Scientist: The target is the Activator of Hsp90 ATPase homologue 1/2-like C-terminal domain-containing protein from Acidimicrobiales.

Target sequence: MTDLAHGTVVVDRHYPHPPTAVFAAYSDIEQRSAWSAPSDAEELVFDSHDFRIGGADEFRCGLKGNLVFAGTTRYEQIVDGSLIVFTETVSMNGDLRAVSLVTWHVEADGDGSKLTITDQVTSFGGPDEIEGHRAGYTGILDQLDRFLSTSR

Starting nanobody, numbered sequentially rather than by an antibody scheme: QVQLVESGGRLVQTGGSLRLSCAASGDISRIEIMGWFRQAPGKEREFVAAIDVGDGSTYYADSVAGRFTISRDNAKNTVALQMNSLKPEDTAIYYCAAVDYPGPYFGHIYWGQGTQVTVSS

A model of the two together, with the target as the first chain:
């Protein structure tokens, strides 16, 4: 905890699927578990989950077989089919790495959807870690595209 | 920005031993985990072993635990995989991996080109 940085990461993606399908990919725990890792070499496992305003998720993630990150998501606002706002902490081997306020916003976009993720992050690992958040979100948005394309 | 070069893959007999090596170079200051994955023909790439660059903790897939040992030379930025009691099921291309975990999910995984290990009966 020696390199304090702050930043805002905004990423967006168009999906040729209705907003209800894009939102359900997050809100349905079985669907979310299928795509939440940013690559095929990685895994995210939910130890507990409670998708509701005031609920929380506990998760671990990392390389398949070596899950060194742990995190807690706490849901602050949910508007069905449209908006998810949560706070999130991520630790590596017990050391707090980041605290975030994250917004997932799903909107209709032509015949499909636009998903925008906004992450307002405090990092304890310096400004490079904030760019790592951008890379991580890009990876999971690619995985979500693959998931939705298989008619899930 | 990070380069990984594996060496040591070859043909060995069942029950034999083999040591793989991986050298990391480039912008390696943010690498937090180094490890090995393998991929047999027609199968998905699977985890074999990893080492935490910071504290030296080691992790192994159940299928190799007790037979394989991962080690790291911090001064040379190399990792090695000592493989003992090799079985035909260990036949695969072995890939070195280095992981930059700077974010809430994962940052970036760097892969080597792979080295072939073949275990004959």
């Amino acid at each position: 905890m020696t390199d304090l940085a702050h930043g805002t990461v905004v990423v967006d993606r168009h999906y040729p699927h209705p907003p209800t399908a894009v939102f359900a990919a997050y809100s349905d725990i079985e669907q979310r578990s299928a795509w939440s890792a940013p690559s095929d070499a990685e895994e995210l496992v939910f130890d507990s989950h409670d998708f509701r305003i005031g609920g929380a998720d506990e998760f671990r993630c990392g390389l398949k077989g070596n899950l060194v990150f742990a995190g807690t998501t706490r849901y602050e606002q949910i508007v069905d089919g449209s908006l998810i706002v949560f706070t999130e902490t991520v630790s590596m081997n017990g050391d707090l790495r980041a605290v975030s306020l994250v917004t997932w916003h799903v909107e209709a976009d032509g015949d499909g959807s636009k998903l925008t993720i906004t992450d307002q992050v405090t990092s304890f690992g310096g400004p490079d870690e904030i760019e790592g958040h951008r890379a991580g979100y890009t990876g999971i948005l690619d995985q979500l595209d693959r998931f939705l394309s298989t008619s899930r | 920005q990070v380069q990984l070069v594996e060496s040591g893959g070859r043909l060995v007999q069942t029950g034999g031993s083999l040591r793989l090596s991986c050298a990391a170079s480039g912008d390696i200051s943010r690498i937090e985990i180094m490890g090995w994955f393998r991929q047999a023909p027609g199968k998905e790439r699977e985890f074999v072993a990893a080492i935490d660059v910071g504290d030296g903790s080691t992790y192994y897939a159940d299928s190799v635990a007790g037979r394989f040992t991962i080690s790291r030379d911090n001064a040379k930025n190399t990792v090695a995989l000592q493989m003992n009691s090799l079985k035909p099921e260990d036949t695969a291309i072995y890939y070195c991996a280095a992981v930059d975990y700077p974010g809430p999910y994962f940052g970036h995984i760097y892969w080597g080109q792979g080295t072939q290990v073949t275990v004959s009966s």

Colleague: All the structures and effects here come from prediction, so real binding may differ.

Scientist: What does Y101R, in the binder's CDR3, do?

Colleague: Predicted affinity stays about the same, so the starting design remains the reference, our best so far. The tyrosine rests against target F69 and hydrogen-bonds to the backbone of L63. Arginine trades those contacts for a salt bridge with target E129, but sits near the like-charged R97, and binder R30 loses its bridge to target D128. The gains and losses may cancel.

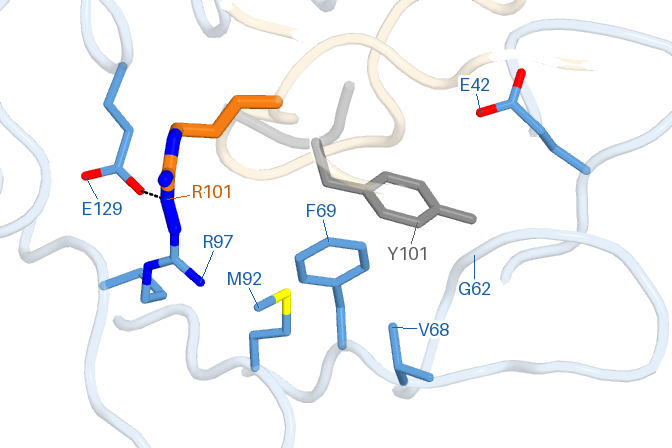
Y101R near target F69, R97 and E129, with the old side chain gray, the new one orange and target residues blue. Only one of the repeated predictions is pictured each time, with dashes for its possible hydrogen bonds; the text follows the consensus of the predictions, so the two can differ.

Scientist: And F106V, further along that loop?

Colleague: It is computed to be neutral and is not kept. The phenylalanine touches target P38, E42, C61, G62 and F69, whereas valine reaches only E42. Binder Y59 gains a hydrogen bond to target N93, while the R30 salt bridge disappears. The ring seems less important than its contacts suggest.

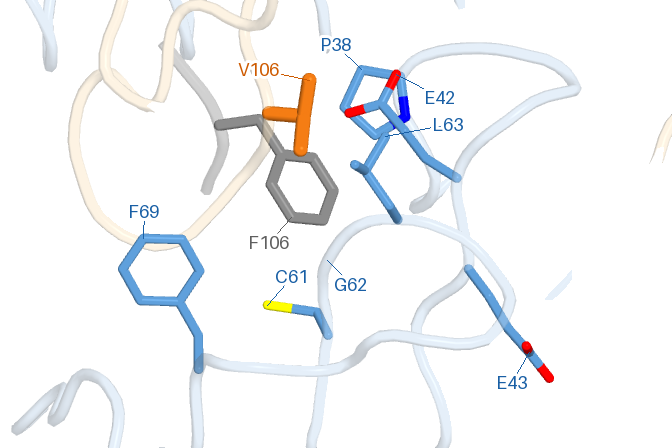
F106V with target P38, E42, C61, G62 and F69.

Scientist: What happens with G103S, also in CDR3?

Colleague: That is expected to enhance affinity greatly, and it becomes the reference. Glycine only grazes the target, but serine fits against its helical residues G132 and H133 and hydrogen-bonds to the G132 backbone. Nearby, binder P104 gains contact with target F69, and Y105 with V90, though some framework contacts are lost. A small polar side chain probably anchors a loop that glycine leaves flexible.

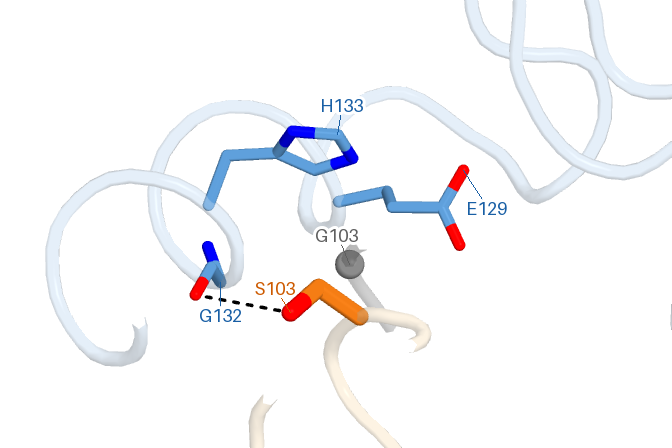
G103S beside target E129, G132 and H133.

Scientist: How does F106D compare with that?

Colleague: No real change in binding is predicted, so the reference stands. Binder F106 now lies against target A135 and G136, and aspartate merely brushes that area. Tolerating a small, charged replacement suggests the ring contributes little here too.

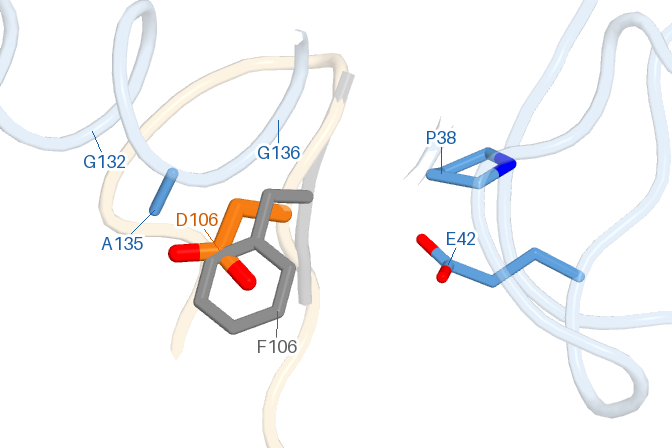
F106D near target E42, G132, A135 and G136.

Scientist: What about P102K, next to the serine?

Colleague: The design is predicted to bind worse, and proline stays. Both residues only skim target D128, E129 and G132, so lysine finds no salt bridge despite the nearby acids. Elsewhere, binder E32 loses its bridge to target R97, and I33 its contact with M92. Proline's rigidity may help shape CDR3.

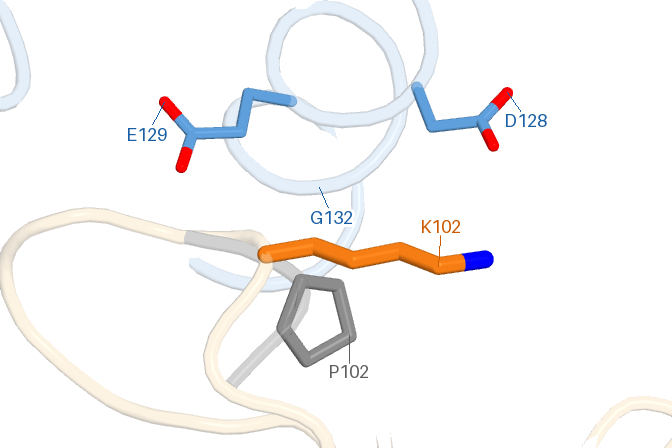
P102K alongside target D128, E129 and G132.

Scientist: And if G107A is made in CDR3?

Colleague: This substitution is computed to be favorable and joins G103S in the reference. The backbone hydrogen bond to target E42 survives, and alanine adds close contact with that same residue. Binder Y101 also gains contact with target G62. The methyl group plausibly fills a little space while restraining the backbone.

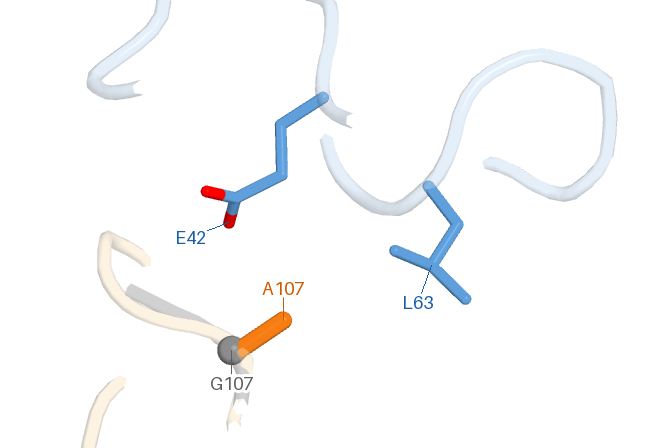
G107A with target E42 and L63.

Scientist: Over in CDR2, what does Y59R do?

Colleague: It is expected to reduce affinity, so tyrosine is retained. The ring leans on target V68, and the residue hydrogen-bonds to N93. Arginine replaces both with a hydrogen bond to the backbone of target L67, and binder Y101 loses its G62 contact. This spot seems to suit a side chain offering both a nonpolar face and a polar tip.

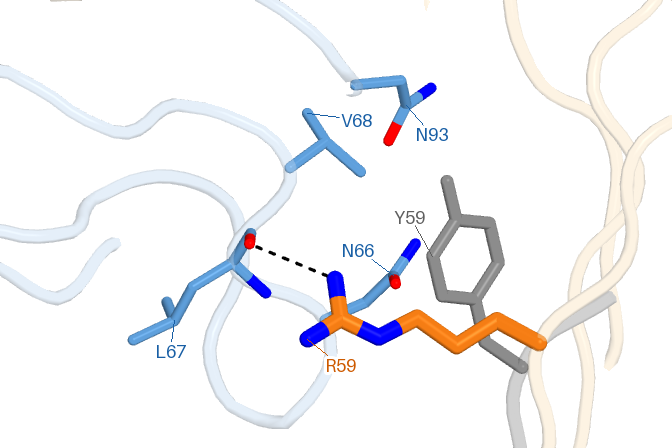
Y59R among target N66, L67, V68 and N93.

Scientist: How does the round with Y101K go?

Colleague: Predicted binding is far worse, and lysine is rejected. In this reference, tyrosine touches target G62, V68 and F69, hydrogen-bonds to the L63 backbone, and uses its own backbone to bond with R97. With lysine, the binder cannot be placed reliably, so there are no new contacts to interpret. Arginine was tolerated in the starting design, so charge alone is a doubtful explanation. The loop may now depend more on the ring, or lysine may simply be a poorer stand-in.

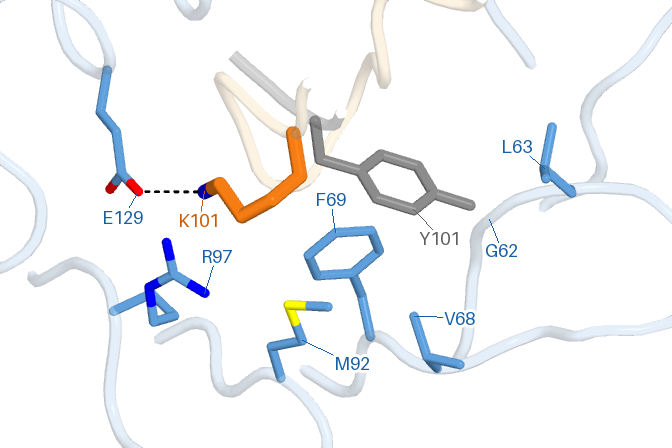
Y101K with target G62, L63, V68, F69 and R97.

Scientist: What comes of A50Y in CDR2?

Colleague: It is computed to be strongly unfavorable, and alanine stays. Alanine hardly reaches target N66, while tyrosine contacts L63, G65 and N66 and hydrogen-bonds to the K64 backbone. But binder I33, F47 and Y59 lose their contacts with target M92, N66 and V68, respectively. The bulky ring probably makes room for itself at its neighbors' expense.

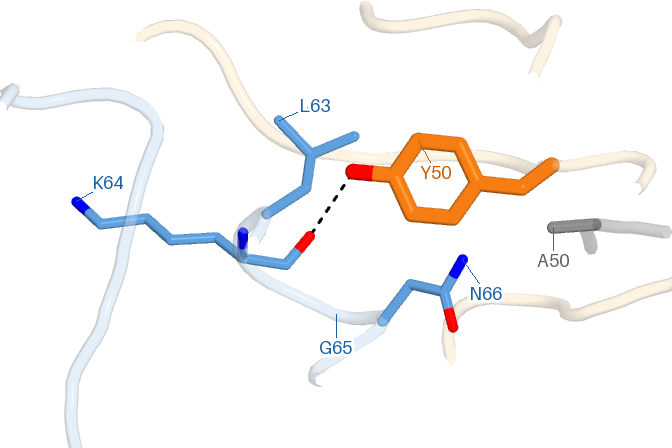
A50Y at target L63, K64, G65 and N66.

Scientist: What does S103R do to the reference?

Colleague: A large drop in affinity is expected, so it is not adopted. Arginine still touches target H133 and hydrogen-bonds to Y137, but gives up serine's bond to the G132 backbone. Binder Y101, P104 and Y105 lose contact with target V68, R97 and V90, respectively, and binder E32 ends up near the like-charged target E129. The long side chain appears to unsettle the loop.

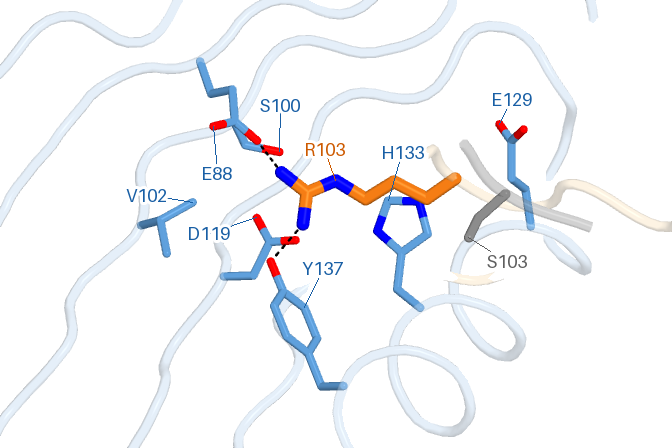
S103R with target E88, E129, H133 and Y137.

Scientist: And going back to glycine, with S103G?

Colleague: That is predicted to bind much worse, and serine is kept. The hydrogen bond to target G132 vanishes, leaving only faint contact with G132 and H133. Binder D52 also loses its bond to target N93, Y59 its contact with V68, and P104 its contact with R97. Taken with arginine, this suggests the position needs something small that can bond to the helix backbone.

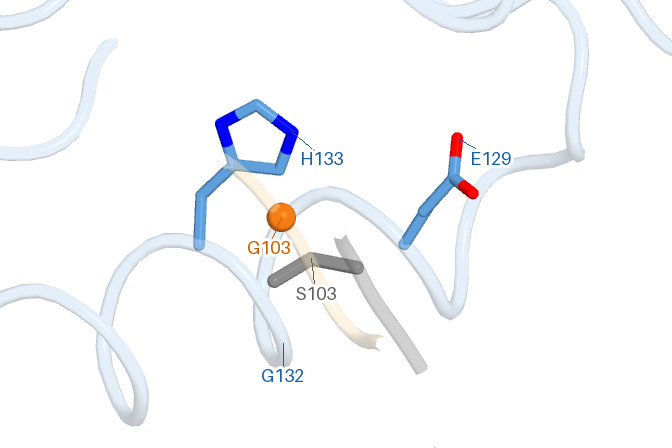
S103G next to target E129, G132 and H133.

Scientist: What is the effect of R30K in CDR1?

Colleague: Lysine is expected to enhance affinity, and the reference now carries R30K, G103S and G107A. Both arginine and lysine form a salt bridge with target D128, so the contacts do not explain the gain.

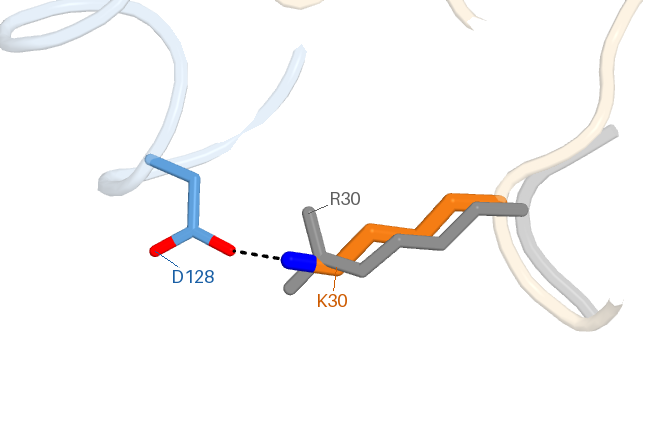
R30K and target D128.

Scientist: How does F106D fare in this background?

Colleague: Once again it is computed to be neutral and is left out. Phenylalanine's contact with target A135 gives way to glancing contacts around E42, G132, A135 and G136, and binder Y105 slips off target V90. Position 106 still appears tolerant.

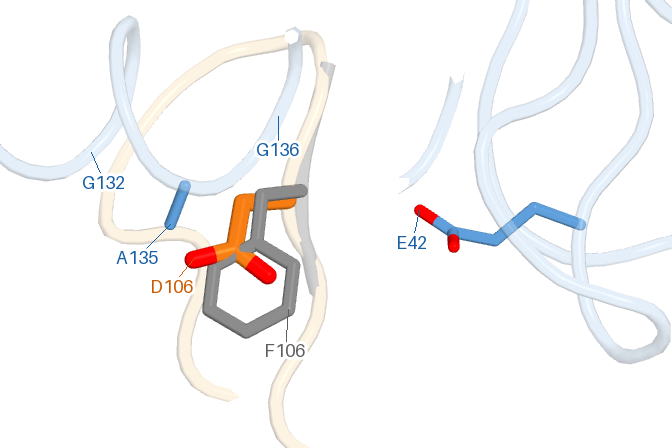
F106D with target E42, G132, A135 and G136.

Scientist: What about P104A in CDR3?

Colleague: Alanine is predicted to bind worse, so proline remains. Proline nestles against target F69, V90 and R97. Alanine holds on to F69 and V90 but misses R97, and binder Y105 loses V90 while gaining G136. The proline ring likely provides both nonpolar surface and a bend that positions its neighbor.

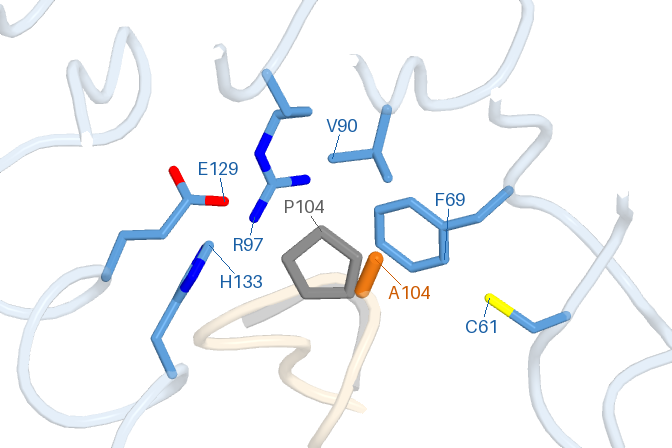
P104A facing target F69, V90 and R97.

Scientist: And D52M, in CDR2?

Colleague: Expected affinity is essentially unchanged, as is the reference. Aspartate's hydrogen bond to target N93 is exchanged for methionine's contact with M92. Binder E32 also gains contact with target M92, and I33 with V68. Nonpolar contact seems to compensate for the lost bond.

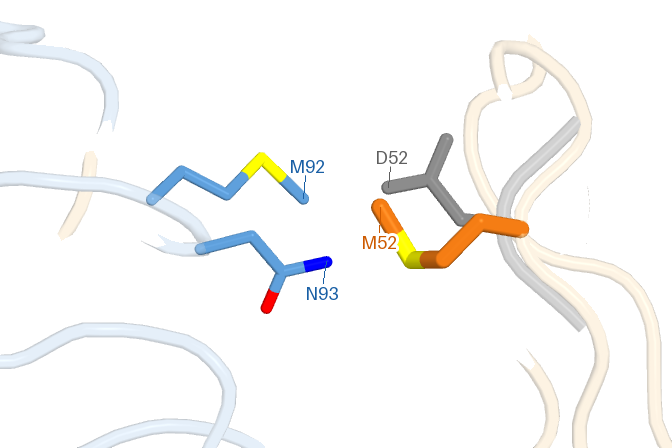
D52M beside target M92 and N93.

Scientist: What does Y59R do with K30 in place?

Colleague: It is again computed to be unfavorable and is discarded. Arginine hydrogen-bonds to target N66 this time, but still forfeits tyrosine's contacts with V68 and N93, and binder Y101 again loses target G62. Neither alternative hydrogen bond seems to make up for what tyrosine provides.

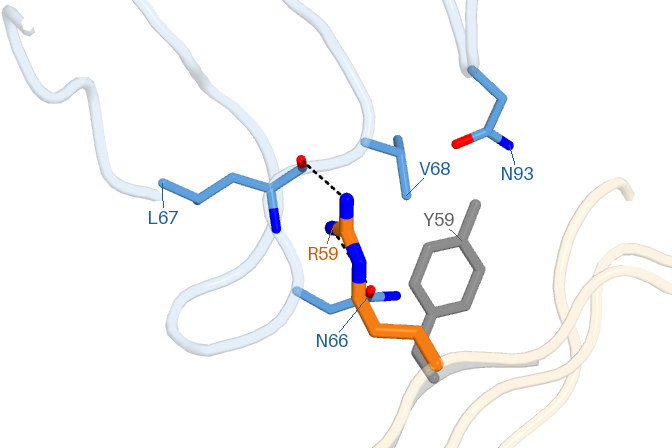
Y59R with target N66, L67, V68 and N93.

Scientist: How about Y105T in CDR3?

Colleague: Threonine is expected to reduce affinity and is not carried forward. Tyrosine lies against target V90 and H133 and hydrogen-bonds to E88. Threonine makes only marginal contact with P38, E42, C61, G136 and I140. It also has a hydroxyl, but is presumably too short to fill the space or reach E88.

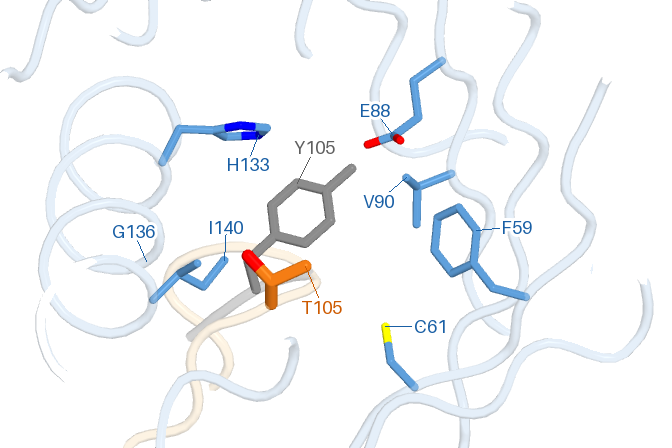
Y105T among target E88, V90, H133, G136 and I140.

Scientist: Which design is best overall?

Colleague: The one combining R30K, G103S and G107A. It is predicted to bind far better than the start, with the largest step coming from G103S, although confidence in its modelled interface is only moderate.

Final nanobody: QVQLVESGGRLVQTGGSLRLSCAASGDISKIEIMGWFRQAPGKEREFVAAIDVGDGSTYYADSVAGRFTISRDNAKNTVALQMNSLKPEDTAIYYCAAVDYPSPYFAHIYWGQGTQVTVSS

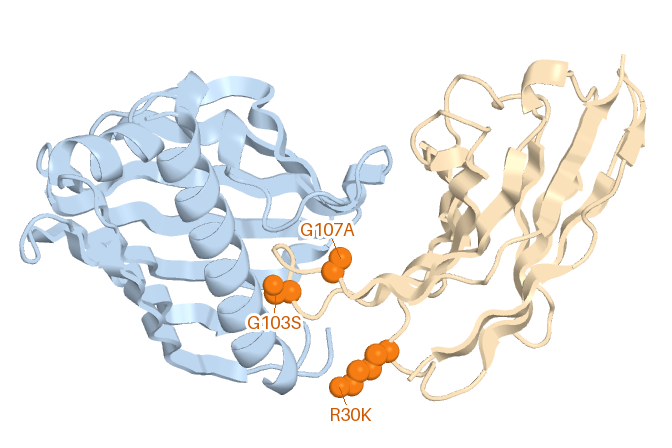
The final complex, with the target pale blue, the binder pale orange and the side chains that differ from the start as orange spheres.

Scientist: So what does this target want from a binder?

Colleague: The predictions favor a well-shaped CDR3 that engages both the target's strands and its helix around G132. Within that loop, they favor serine at 103 to bond with the G132 backbone, tyrosine at 101 against V68 and F69, and tyrosine at 105 to reach E88. Prolines at 102 and 104 probably maintain the shape, and alanine at 107 fits against target E42.

Outside CDR3, they favor lysine at 30 opposite target D128, tyrosine at 59 spanning V68 and N93, and a small residue at 50. Binder positions 52 and 106 tolerate the replacements tried. The changes to avoid are bulk at 50, glycine or arginine at 103, lysine at 101 or 102, arginine at 59, and smaller side chains at 104 or 105. New contacts appear to be worth little when they displace those that already seat the binder.